# An antibody Fv against an Acinetobacter RidA family protein

The surface covered by this antibody Fv consisted mostly of two loops of an Acinetobacter RidA family protein, flanked by a few helical residues. It offered hydrophobic side chains, acidic groups and exposed backbone. All structures and binding effects described here were predicted by computation, and none was measured at the bench.

Target sequence: MTFSNPDIGYFEQDLFDAFSFSQIAETEHMVFFSGVAPLKGGLADLQLIGSNSSEQLSFVLDIIEKCLKHSNLEKKNIIAWTFYTTDIQEFAAKASPVLNQWLEGHKPTSTTVEVSGLIHPEQTIEITVTALRT

Starting binder: VH: EVQLVQSGAEVKKPGESLKISCKGSGYTNIFDPIGWVRQMPGKGLEWMGDIAIFFSAPYYSEKFKVQVTISADKSISTAYLQWSSLKASDTAMYYCAREKSGYSKILDYWGQGTLVTVSS VL: DIVMTQTPLSLSVTPGQPASISCRSSQSLVDEFGYNYLHWYLQKPGQSPQLLIYEASNRFEGVPDRFSGSGSGTDFTLKISRVEAEDVGVYYCMQSYERQFTFGQGTKVEIK

The two are predicted to dock like this:
């Protein structure tokens, strides 16, 4: 079992250390990503990426794709993902075309929930991913 | 709602140490740093660096990173700017400001300033 | 470091007349989403700086609508449609595109 924090333009190591988490956990068959947020940097310079849900989603999907590549996986290896949003009506209205385009016909199992807040006050979305090696 | 209160004016001699403070209140986001800005007499504004107080995580302007130390005490929501050995060229007004860590990355609330005078 | 150049450095304005201040950056300040990390501050005599405009064109809360910002990339403008006595002071542009934040030299606005 392997835990890693790839250098992909996401979080710096000091942030993983301060909050005691890893970005990727890998087993022989399964790969798990920590919730991907529209944030980047470290404790001294944490930055929100995107001023709205659509822009934030674009960044989050980009980071997910980089995590997949780090693990030698593709989008079709995603078997399940969960969407956390602070505005579920906006997410439902604007996310579907972006996700359909990004998934390129792949249809993982999906859960979408509205939450009262995420760790940054201006953050509107966070996505957890479970992937399976083929 | 956000307030930044700085320590009082200082008159020092070259070679002396100094630590000035900026106490914040009304924060809603632990990720918002406190930045330090220098204004030399009759001159413009220069960003020196900042600190995320909750994490004691300083970041320095390249110009200032060997000249000053930025630190914090999260128990009293206070940032510090410190010199180990003052020079006459350190005579300036020093402001602290809240850096909003959201998308805009702006200095939206400012302290009242601390005048530091360094002379023989 | 990104160099910020303001023009003019000094401006004398008849009350009620418009004023315009230019800010040019040594490199582009626009991100992949089209947002400009260029902000305008006013320092009134004897006071701390205060934010006026953020992201090139957005007025900060409480800022009168006679203040407006425009521009993109490397060229930005702050306009005051009708200068009032309370608008005197030094105006600064600032970039936050790179973490090494930098200010322009300042533009002193006076009433004549």
């Amino acid at each position: 079992m392997t835990f890693s924090n790839p250098d992909i333009g996401y979080f710096e190591q000091d942030l993983f250390d301060a909050f005691s988490f890893s970005q990727i956990a890998e087993t022989e068959h399964m790969v798990f990503f920590s919730g991907v947020a529209p944030l980047k940097g470290g404790l001294a310079d944490l930055q929100l990426i995107g001023s709205n849900s659509s822009e934030q989603l674009s960044f989050v999907l980009d980071i997910i794709e980089k995590c997949l590549k780090h693990s030698n996986l593709e989008k079709k290896n995603i078997i399940a993902w969960t969407f956390y949003t602070t505005d579920i009506q906006e997410f439902a209205a604007k996310a579907s075309p972006v996700l359909n385009q990004w998934l390129e016909g792949h249809k993982p199992t999906s859960t979408t929930v509205e939450v009262s807040g995420l760790i940054h006050p201006e953050q509107t979305i966070e996505i957890t991913v479970t992937a399976l090696r083929t | 709602e956000v307030q930044l209160v700085q320590s009082g004016a200082e008159v020092k001699k070259p070679g002396e140490s100094l630590k000035i403070s900026c106490k914040g209140s009304g924060y809603t986001n632990i990720f918002d740093p406190i930045g330090w800005v220098r204004q030399m007499p009759g001159k413009g504004l220069e960003w020196m660096g900042d600190i995320a107080i909750f994490f004691s995580a300083p970041y320095y302007s390249e110009k200032f990173k060997v000249q000053v130390t930025i630190s914090a005490d999260k128990s009293i929501s206070t940032a510090y700017l410190q010199w180990s050995s003052l020079k006459a060229s350190d005579t300036a007004m020093y402001y602290c400001a809240r850096e909003k860590s959201g998308y805009s990355k702006i200095l939206d609330y400012w302290g009242q300033g601390t005048l530091v005078t360094v002379s023989s | 470091d990104i160099v910020m150049t303001q023009t003019p450095l000094s401006l004398s304005v008849t009350p009620g007349q418009p004023a315009s201040i230019s800010c040019r950056s040594s490199q582009s300040l626009v991100d992949e989403f089209g947002y400009n990390y260029l902000h305008w501050y006013l320092q009134k005599p004897g006071q701390s700086p205060q934010l006026l405009i953020y992201e090139a064109s957005n007025r900060f809360e409480g800022v009168p609508d006679r203040f407006s910002g425009s521009g993109s990339g490397t060229d930005f403008t702050l306009k005051i449609s009708r200068v009032e006595a309370e608008d005197v002071g030094v105006y600064y542009c600032m970039q936050s595109y790179e973490r090494q934040f930098t200010f322009g030299q300042g533009t002193k606005v006076e009433i004549k």

Binder residues carry H: for the heavy chain or L: for the light chain, and target residues have no prefix. Numbering is sequential along each chain and follows no antibody scheme. Each step mutated the parent sequence, meaning the best design up to that point.

At the start, H:F31 and H:F55 together covered a hydrophobic patch of F19, L43, L46 and I119. CDR-H3 ran along Q47 to S51 and reached H120 and E122. L:F33 rested against I49 and E55, while L:R99 engaged A44 and D45.

## The heavy-chain loops

In step 1, following H:A57F and H:K105Q, the binder was predicted to bind far more weakly, and both were dropped. H:A57 had sat against L43 and A44, and H:K105 against Q47. The variant could not be placed reliably. Crowding by the new ring or loss of a positive charge may have mattered, but neither mutation was tried alone.

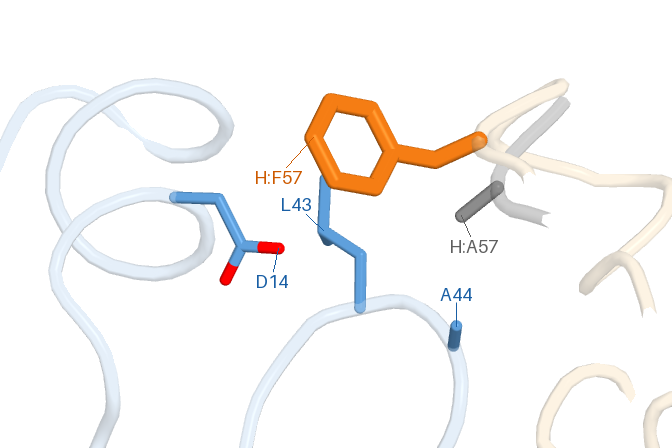
H:A57F near D14, L43 and A44, with the old side chain gray, the new one orange and target residues blue. Dashes in these pictures mark polar contacts in a single prediction; some don't hold up in repeat predictions, and the text doesn't count them.

Introduced together in step 2, H:A52V and H:Y103R improved the predicted affinity and entered the parent sequence. Alanine had grazed L43, and valine grazed both L43 and A44. Tyrosine had lain along L48 to S51, whereas arginine only brushed L48, S51 and E122. H:N29 also lost its hydrogen bond to H120. These sparser contacts did not explain the gain, which could be credited only to the pair.

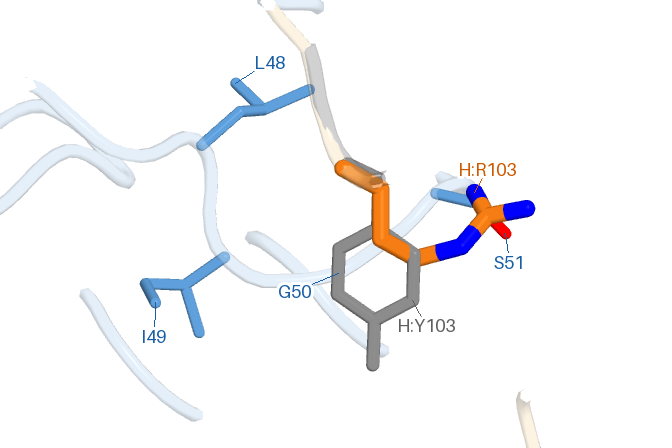
H:Y103R beside L48, I49, G50 and S51.

Step 3 looked at H:F31L with H:F55M. The predicted call was greatly reduced binding, so the parent stood. H:F31 had contacted F19, L46 and I119, and H:F55 had contacted A18, F19 and L43. No dependable binding geometry emerged afterward. Both replacements were hydrophobic, suggesting that this patch also needed the size or flat shape of at least one ring.

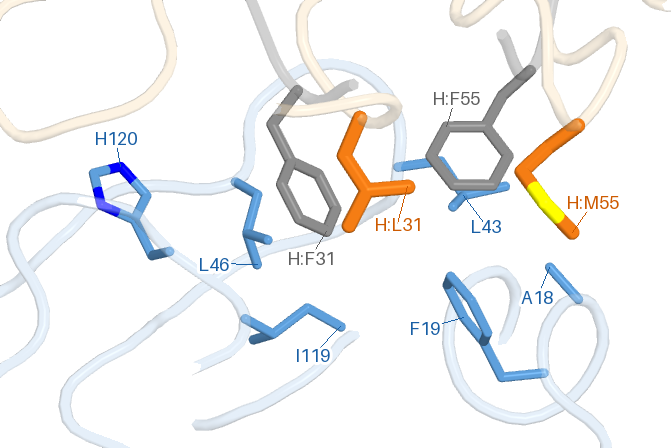
H:F31L and H:F55M among A18, F19, L43, L46 and I119.

## CDR-L1 beside I49 and E55

As far as predicted binding went, L:F33Y in step 4 was highly detrimental and was discarded. Phenylalanine had rested on I49, G50 and E55, but the tyrosine variant had no trustworthy placement. The added hydroxyl may have been hard to accommodate there.

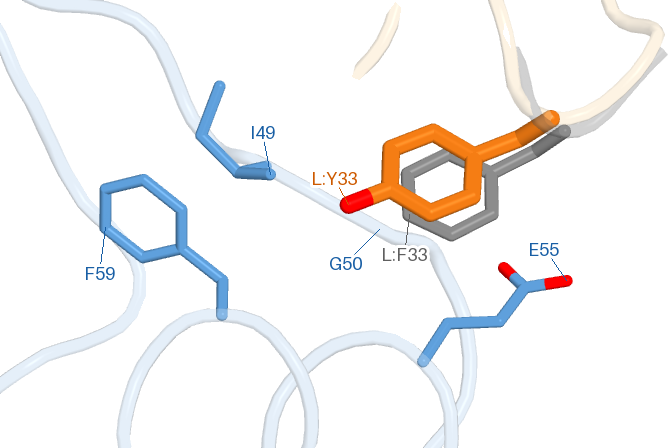
L:F33Y laid onto the parent's pose, near I49, G50, E55 and F59.

Adding L:F33M in step 5 was expected to make binding far weaker, and the parent was retained. With the complex uncertain, no new contacts could be assigned. A flexible chain was perhaps a poor substitute for a rigid ring against I49, G50 and E55.

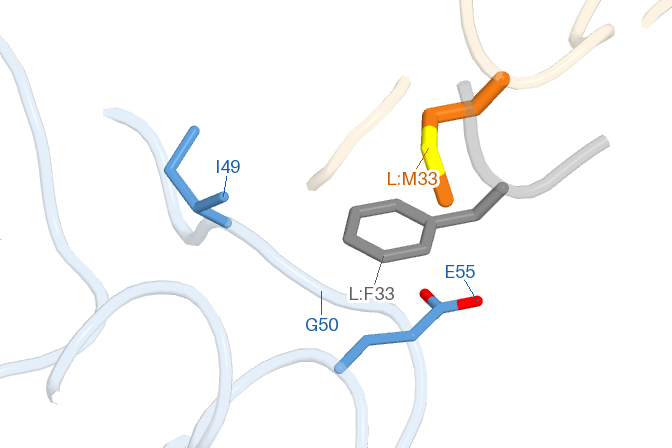
L:F33M beside I49, G50 and E55.

## CDR-H3 along the target loops

The computed outcome of H:K105R in step 6 was a more stable complex, and the mutation was kept. Lysine had hydrogen-bonded to the L46 backbone. Arginine preserved that bond and added a salt bridge to D45, although L:F33 lost contact with I49. Its broad guanidinium group can donate several hydrogen bonds, which plausibly let it serve both partners.

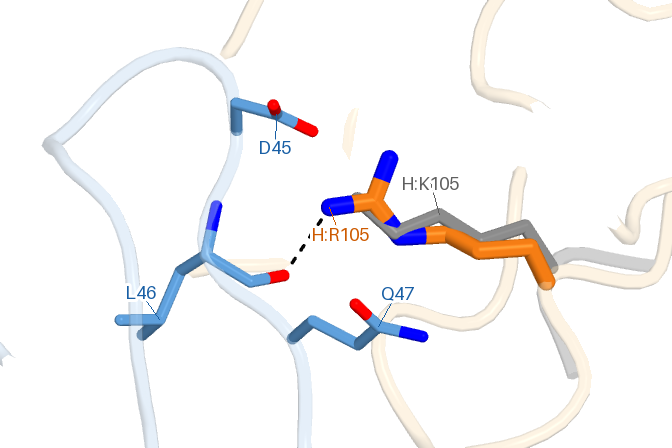
H:K105R with D45, L46 and Q47.

Following H:R103H and L:Q100P in step 7, the binder was predicted to bind about as strongly as before, so neither was adopted. Arginine had by then settled against G50, and histidine touched G50 and S51. Neither residue at L:100 made a lasting target contact. Elsewhere, H:K100 gained a salt bridge to E122, H:V52 met A44, and H:R105 traded its L46 hydrogen bond for packing against Q47. Gains and losses may have cancelled.

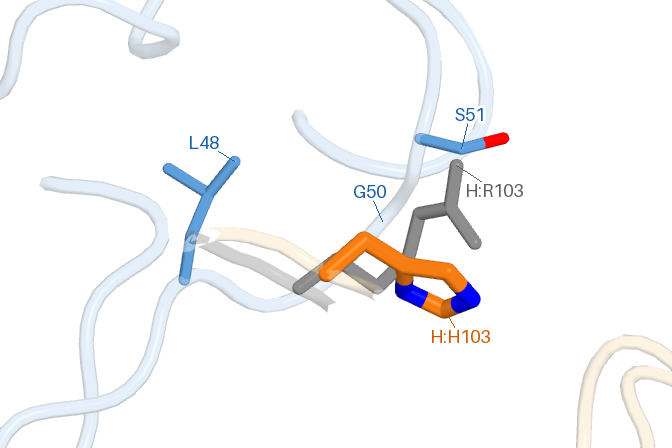
H:R103H near L48, G50 and S51.

Introduced in step 8, H:R103W severely compromised the modelled affinity and was rejected. Arginine had contacted G50, while the tryptophan variant gave no reliable complex. Tyrosine and histidine had both fitted here, so the indole's bulk was a likelier problem than aromaticity itself.

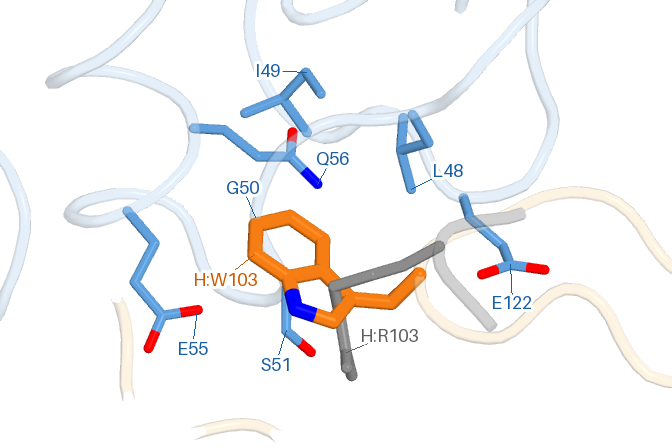
H:R103W laid onto the parent's pose, near L48 to S51, E55 and E122.

Step 9 examined H:S101N, and the prediction was enhanced binding. Serine had hydrogen-bonded to H120. Asparagine bonded to the L46 backbone while holding H120 through a backbone hydrogen bond, so the longer amide apparently helped link the two target loops. H:V52 gained contact with A44, and L:R99 lost its salt bridge to D45. This variant became the parent sequence.

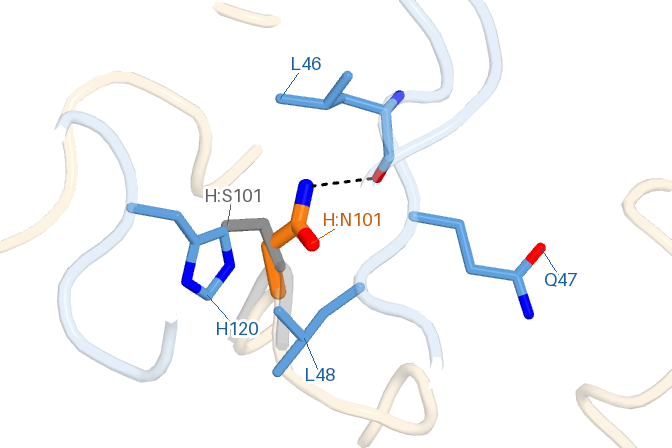
H:S101N with L46, Q47, L48 and H120.

## Around F19, L43 and L46

For predicted binding, H:F55S with L:R99K in step 10 was strongly detrimental, and the pair was dropped. Serine kept phenylalanine's contact with L43 but lost F19, which H:F54 picked up. Lysine, like arginine, bonded to the A44 backbone and leaned on D45. The contacts cast suspicion on the missing ring, though the step did not isolate it.

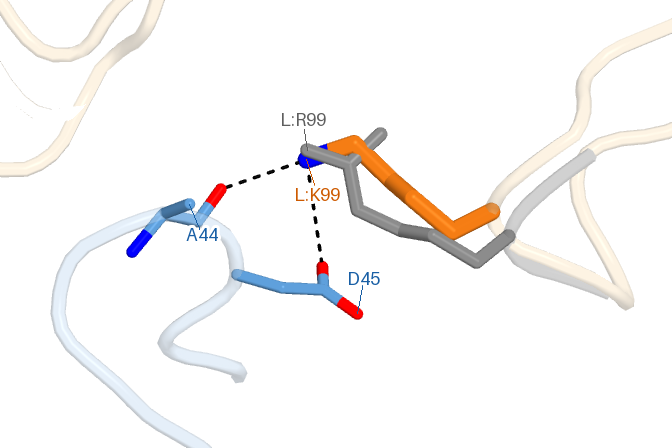
L:R99K beside A44 and D45.

Adding H:F55L alone in step 11 was expected to weaken binding greatly, so phenylalanine stayed. Leucine still reached F19 and L43, but H:F31 lost its contact with F19. The two phenylalanines may therefore have worked as a unit, one helping to seat the other.

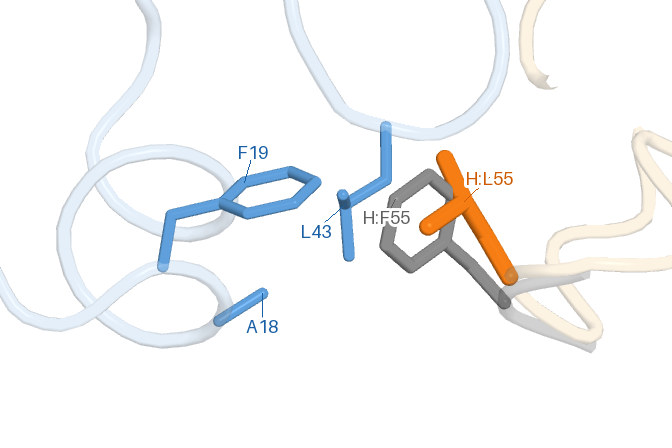
H:F55L with A18, F19 and L43.

The modelled outcome of H:N101Y in step 12 was a much less stable complex, leaving the parent unchanged. Tyrosine lay against L46 and H120 without asparagine's hydrogen bonds to them, and H:V52 lost A44. Bulk apparently could not replace well-placed polar groups at this site.

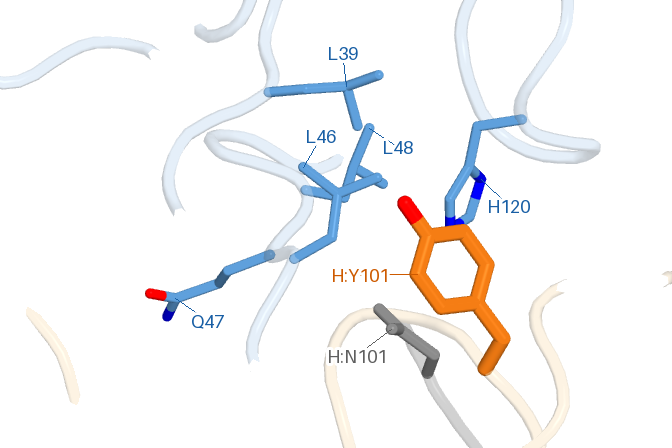
H:N101Y near L46, Q47, L48 and H120.

## The first CDR of each chain

Following L:F33H in step 13, the binder was predicted to bind far more weakly, and the mutation was set aside. Of phenylalanine's partners I49, G50 and E55, histidine retained only E55, and L:Y35 stopped packing against that glutamate. A smaller, more polar ring probably covered this surface less well.

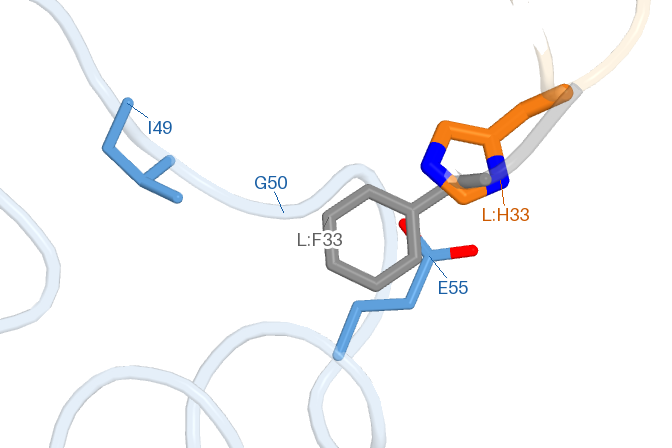
L:F33H beside I49, G50 and E55.

Introduced in step 14, H:F31R gave a sharply lower computed affinity and was not kept. Phenylalanine had nestled among F19, L46 and I119, and the variant's position was unresolved. Burying a charge among these nonpolar side chains would likely have been costly.

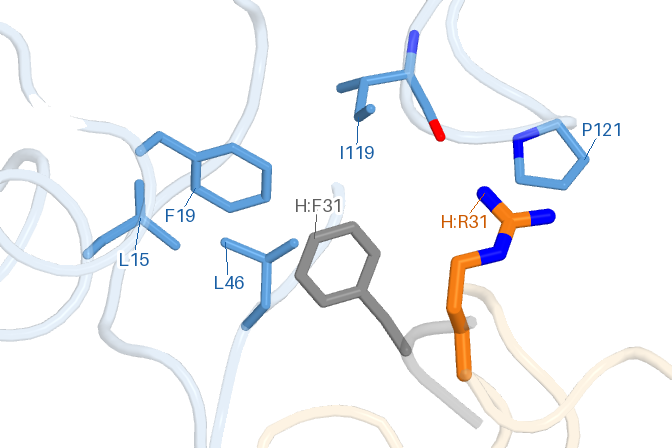
H:F31R laid onto the parent's pose, among L15, F19, L46, I119 and P121.

Step 15 turned to H:P33A. The predicted call was stronger binding, and alanine joined the parent sequence. Neither residue touched the target consistently, but H:I30 gained F19, H:F55 gained A18, and H:G102 formed a backbone-to-backbone hydrogen bond with L48. Meanwhile H:V52 lost A44, L:R99 lost D45, and H:N101 lost its backbone bond to H120. Removing proline's constraint may have let the loops settle differently.

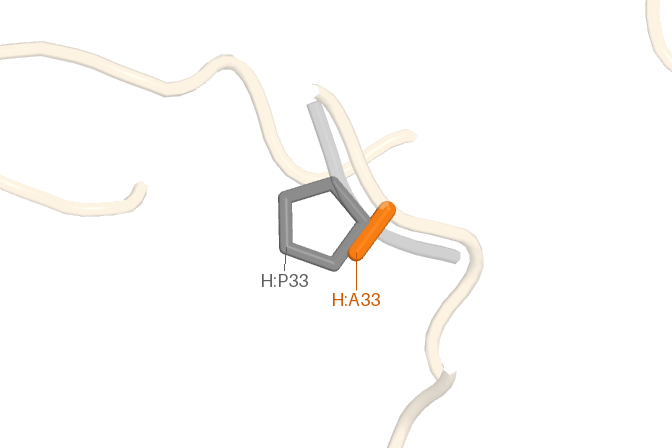
H:P33A, with no target residue close enough to be drawn.

## The light-chain contacts

As far as modelled binding went, L:F33Y with L:R99Y in step 16 was very harmful, and neither was retained. L:Y33 exchanged G50 for I49 while keeping E55. L:Y99 preserved the bond to the A44 backbone and added packing against A44 and D45, and L:Y35 switched from packing to hydrogen bonding at S51. These contacts did not explain the loss, but L:F33Y alone had been damaging in an earlier parent.

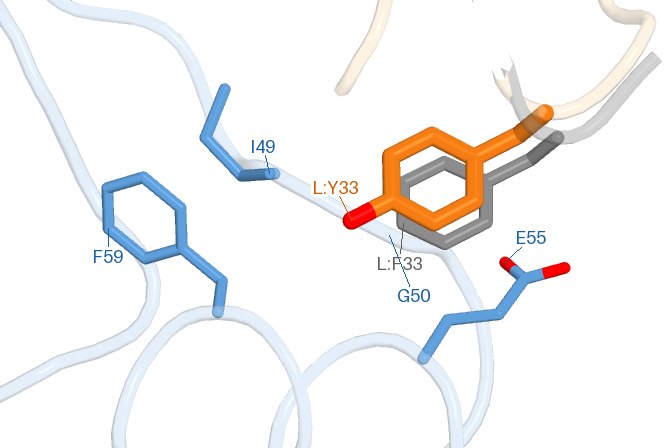
L:F33Y near I49, G50, E55 and F59.

Adding L:R99S in step 17 was expected to make binding weaker, so arginine remained. Serine, probably too short, lost the bond to the A44 backbone and only skimmed D45. H:G102 and H:R103 also lost backbone bonds to L48 and Q47, respectively. H:I30 shifted from F19 to I119, while H:V52 regained A44 and H:N101 its backbone bond to H120.

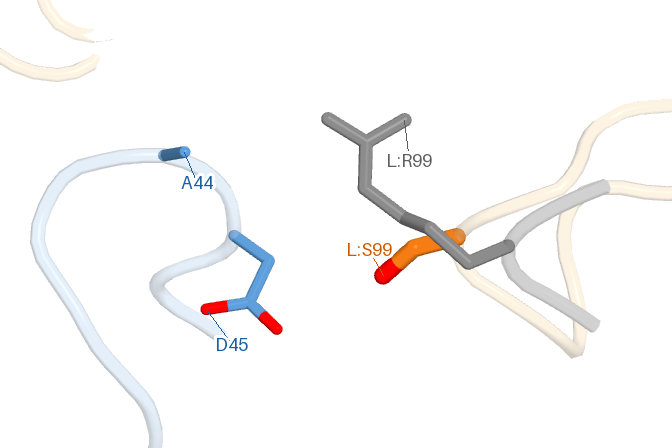
L:R99S beside A44 and D45.

## The whole interface

The best design came from step 15 and carried H:P33A, H:A52V, H:S101N, H:Y103R and H:K105R. It was predicted to bind far better than the start, with a confidently modelled interface.

Final binder: VH: EVQLVQSGAEVKKPGESLKISCKGSGYTNIFDAIGWVRQMPGKGLEWMGDIVIFFSAPYYSEKFKVQVTISADKSISTAYLQWSSLKASDTAMYYCAREKNGRSRILDYWGQGTLVTVSS VL: DIVMTQTPLSLSVTPGQPASISCRSSQSLVDEFGYNYLHWYLQKPGQSPQLLIYEASNRFEGVPDRFSGSGSGTDFTLKISRVEAEDVGVYYCMQSYERQFTFGQGTKVEIK

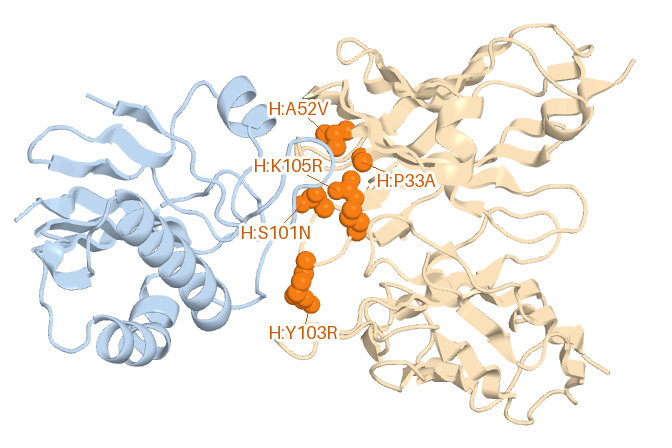
The final complex, with the target pale blue, the binder pale orange and side chains that differ from the start as orange spheres.

The predictions favored phenylalanine at H:31 and H:55 over the F19 patch, and at L:33 beside G50 and E55. Every variant replacing one of these rings fared far worse, even with conservative substitutes.

Along the target loops, they favored hydrogen-bond donors with enough reach: asparagine at H:101 for L46 and H120, and arginine at L:99 for the A44 backbone. Arginine was preferred to lysine at H:105, although its contacts did not persist in the final model. Alanine was preferred to proline at H:33, apparently indirectly, and H:V52 and H:R103 were supported as a pair. The predictions argued against a charge at H:31, tyrosine at H:101, tryptophan at H:103 and a side chain as short as serine at L:99.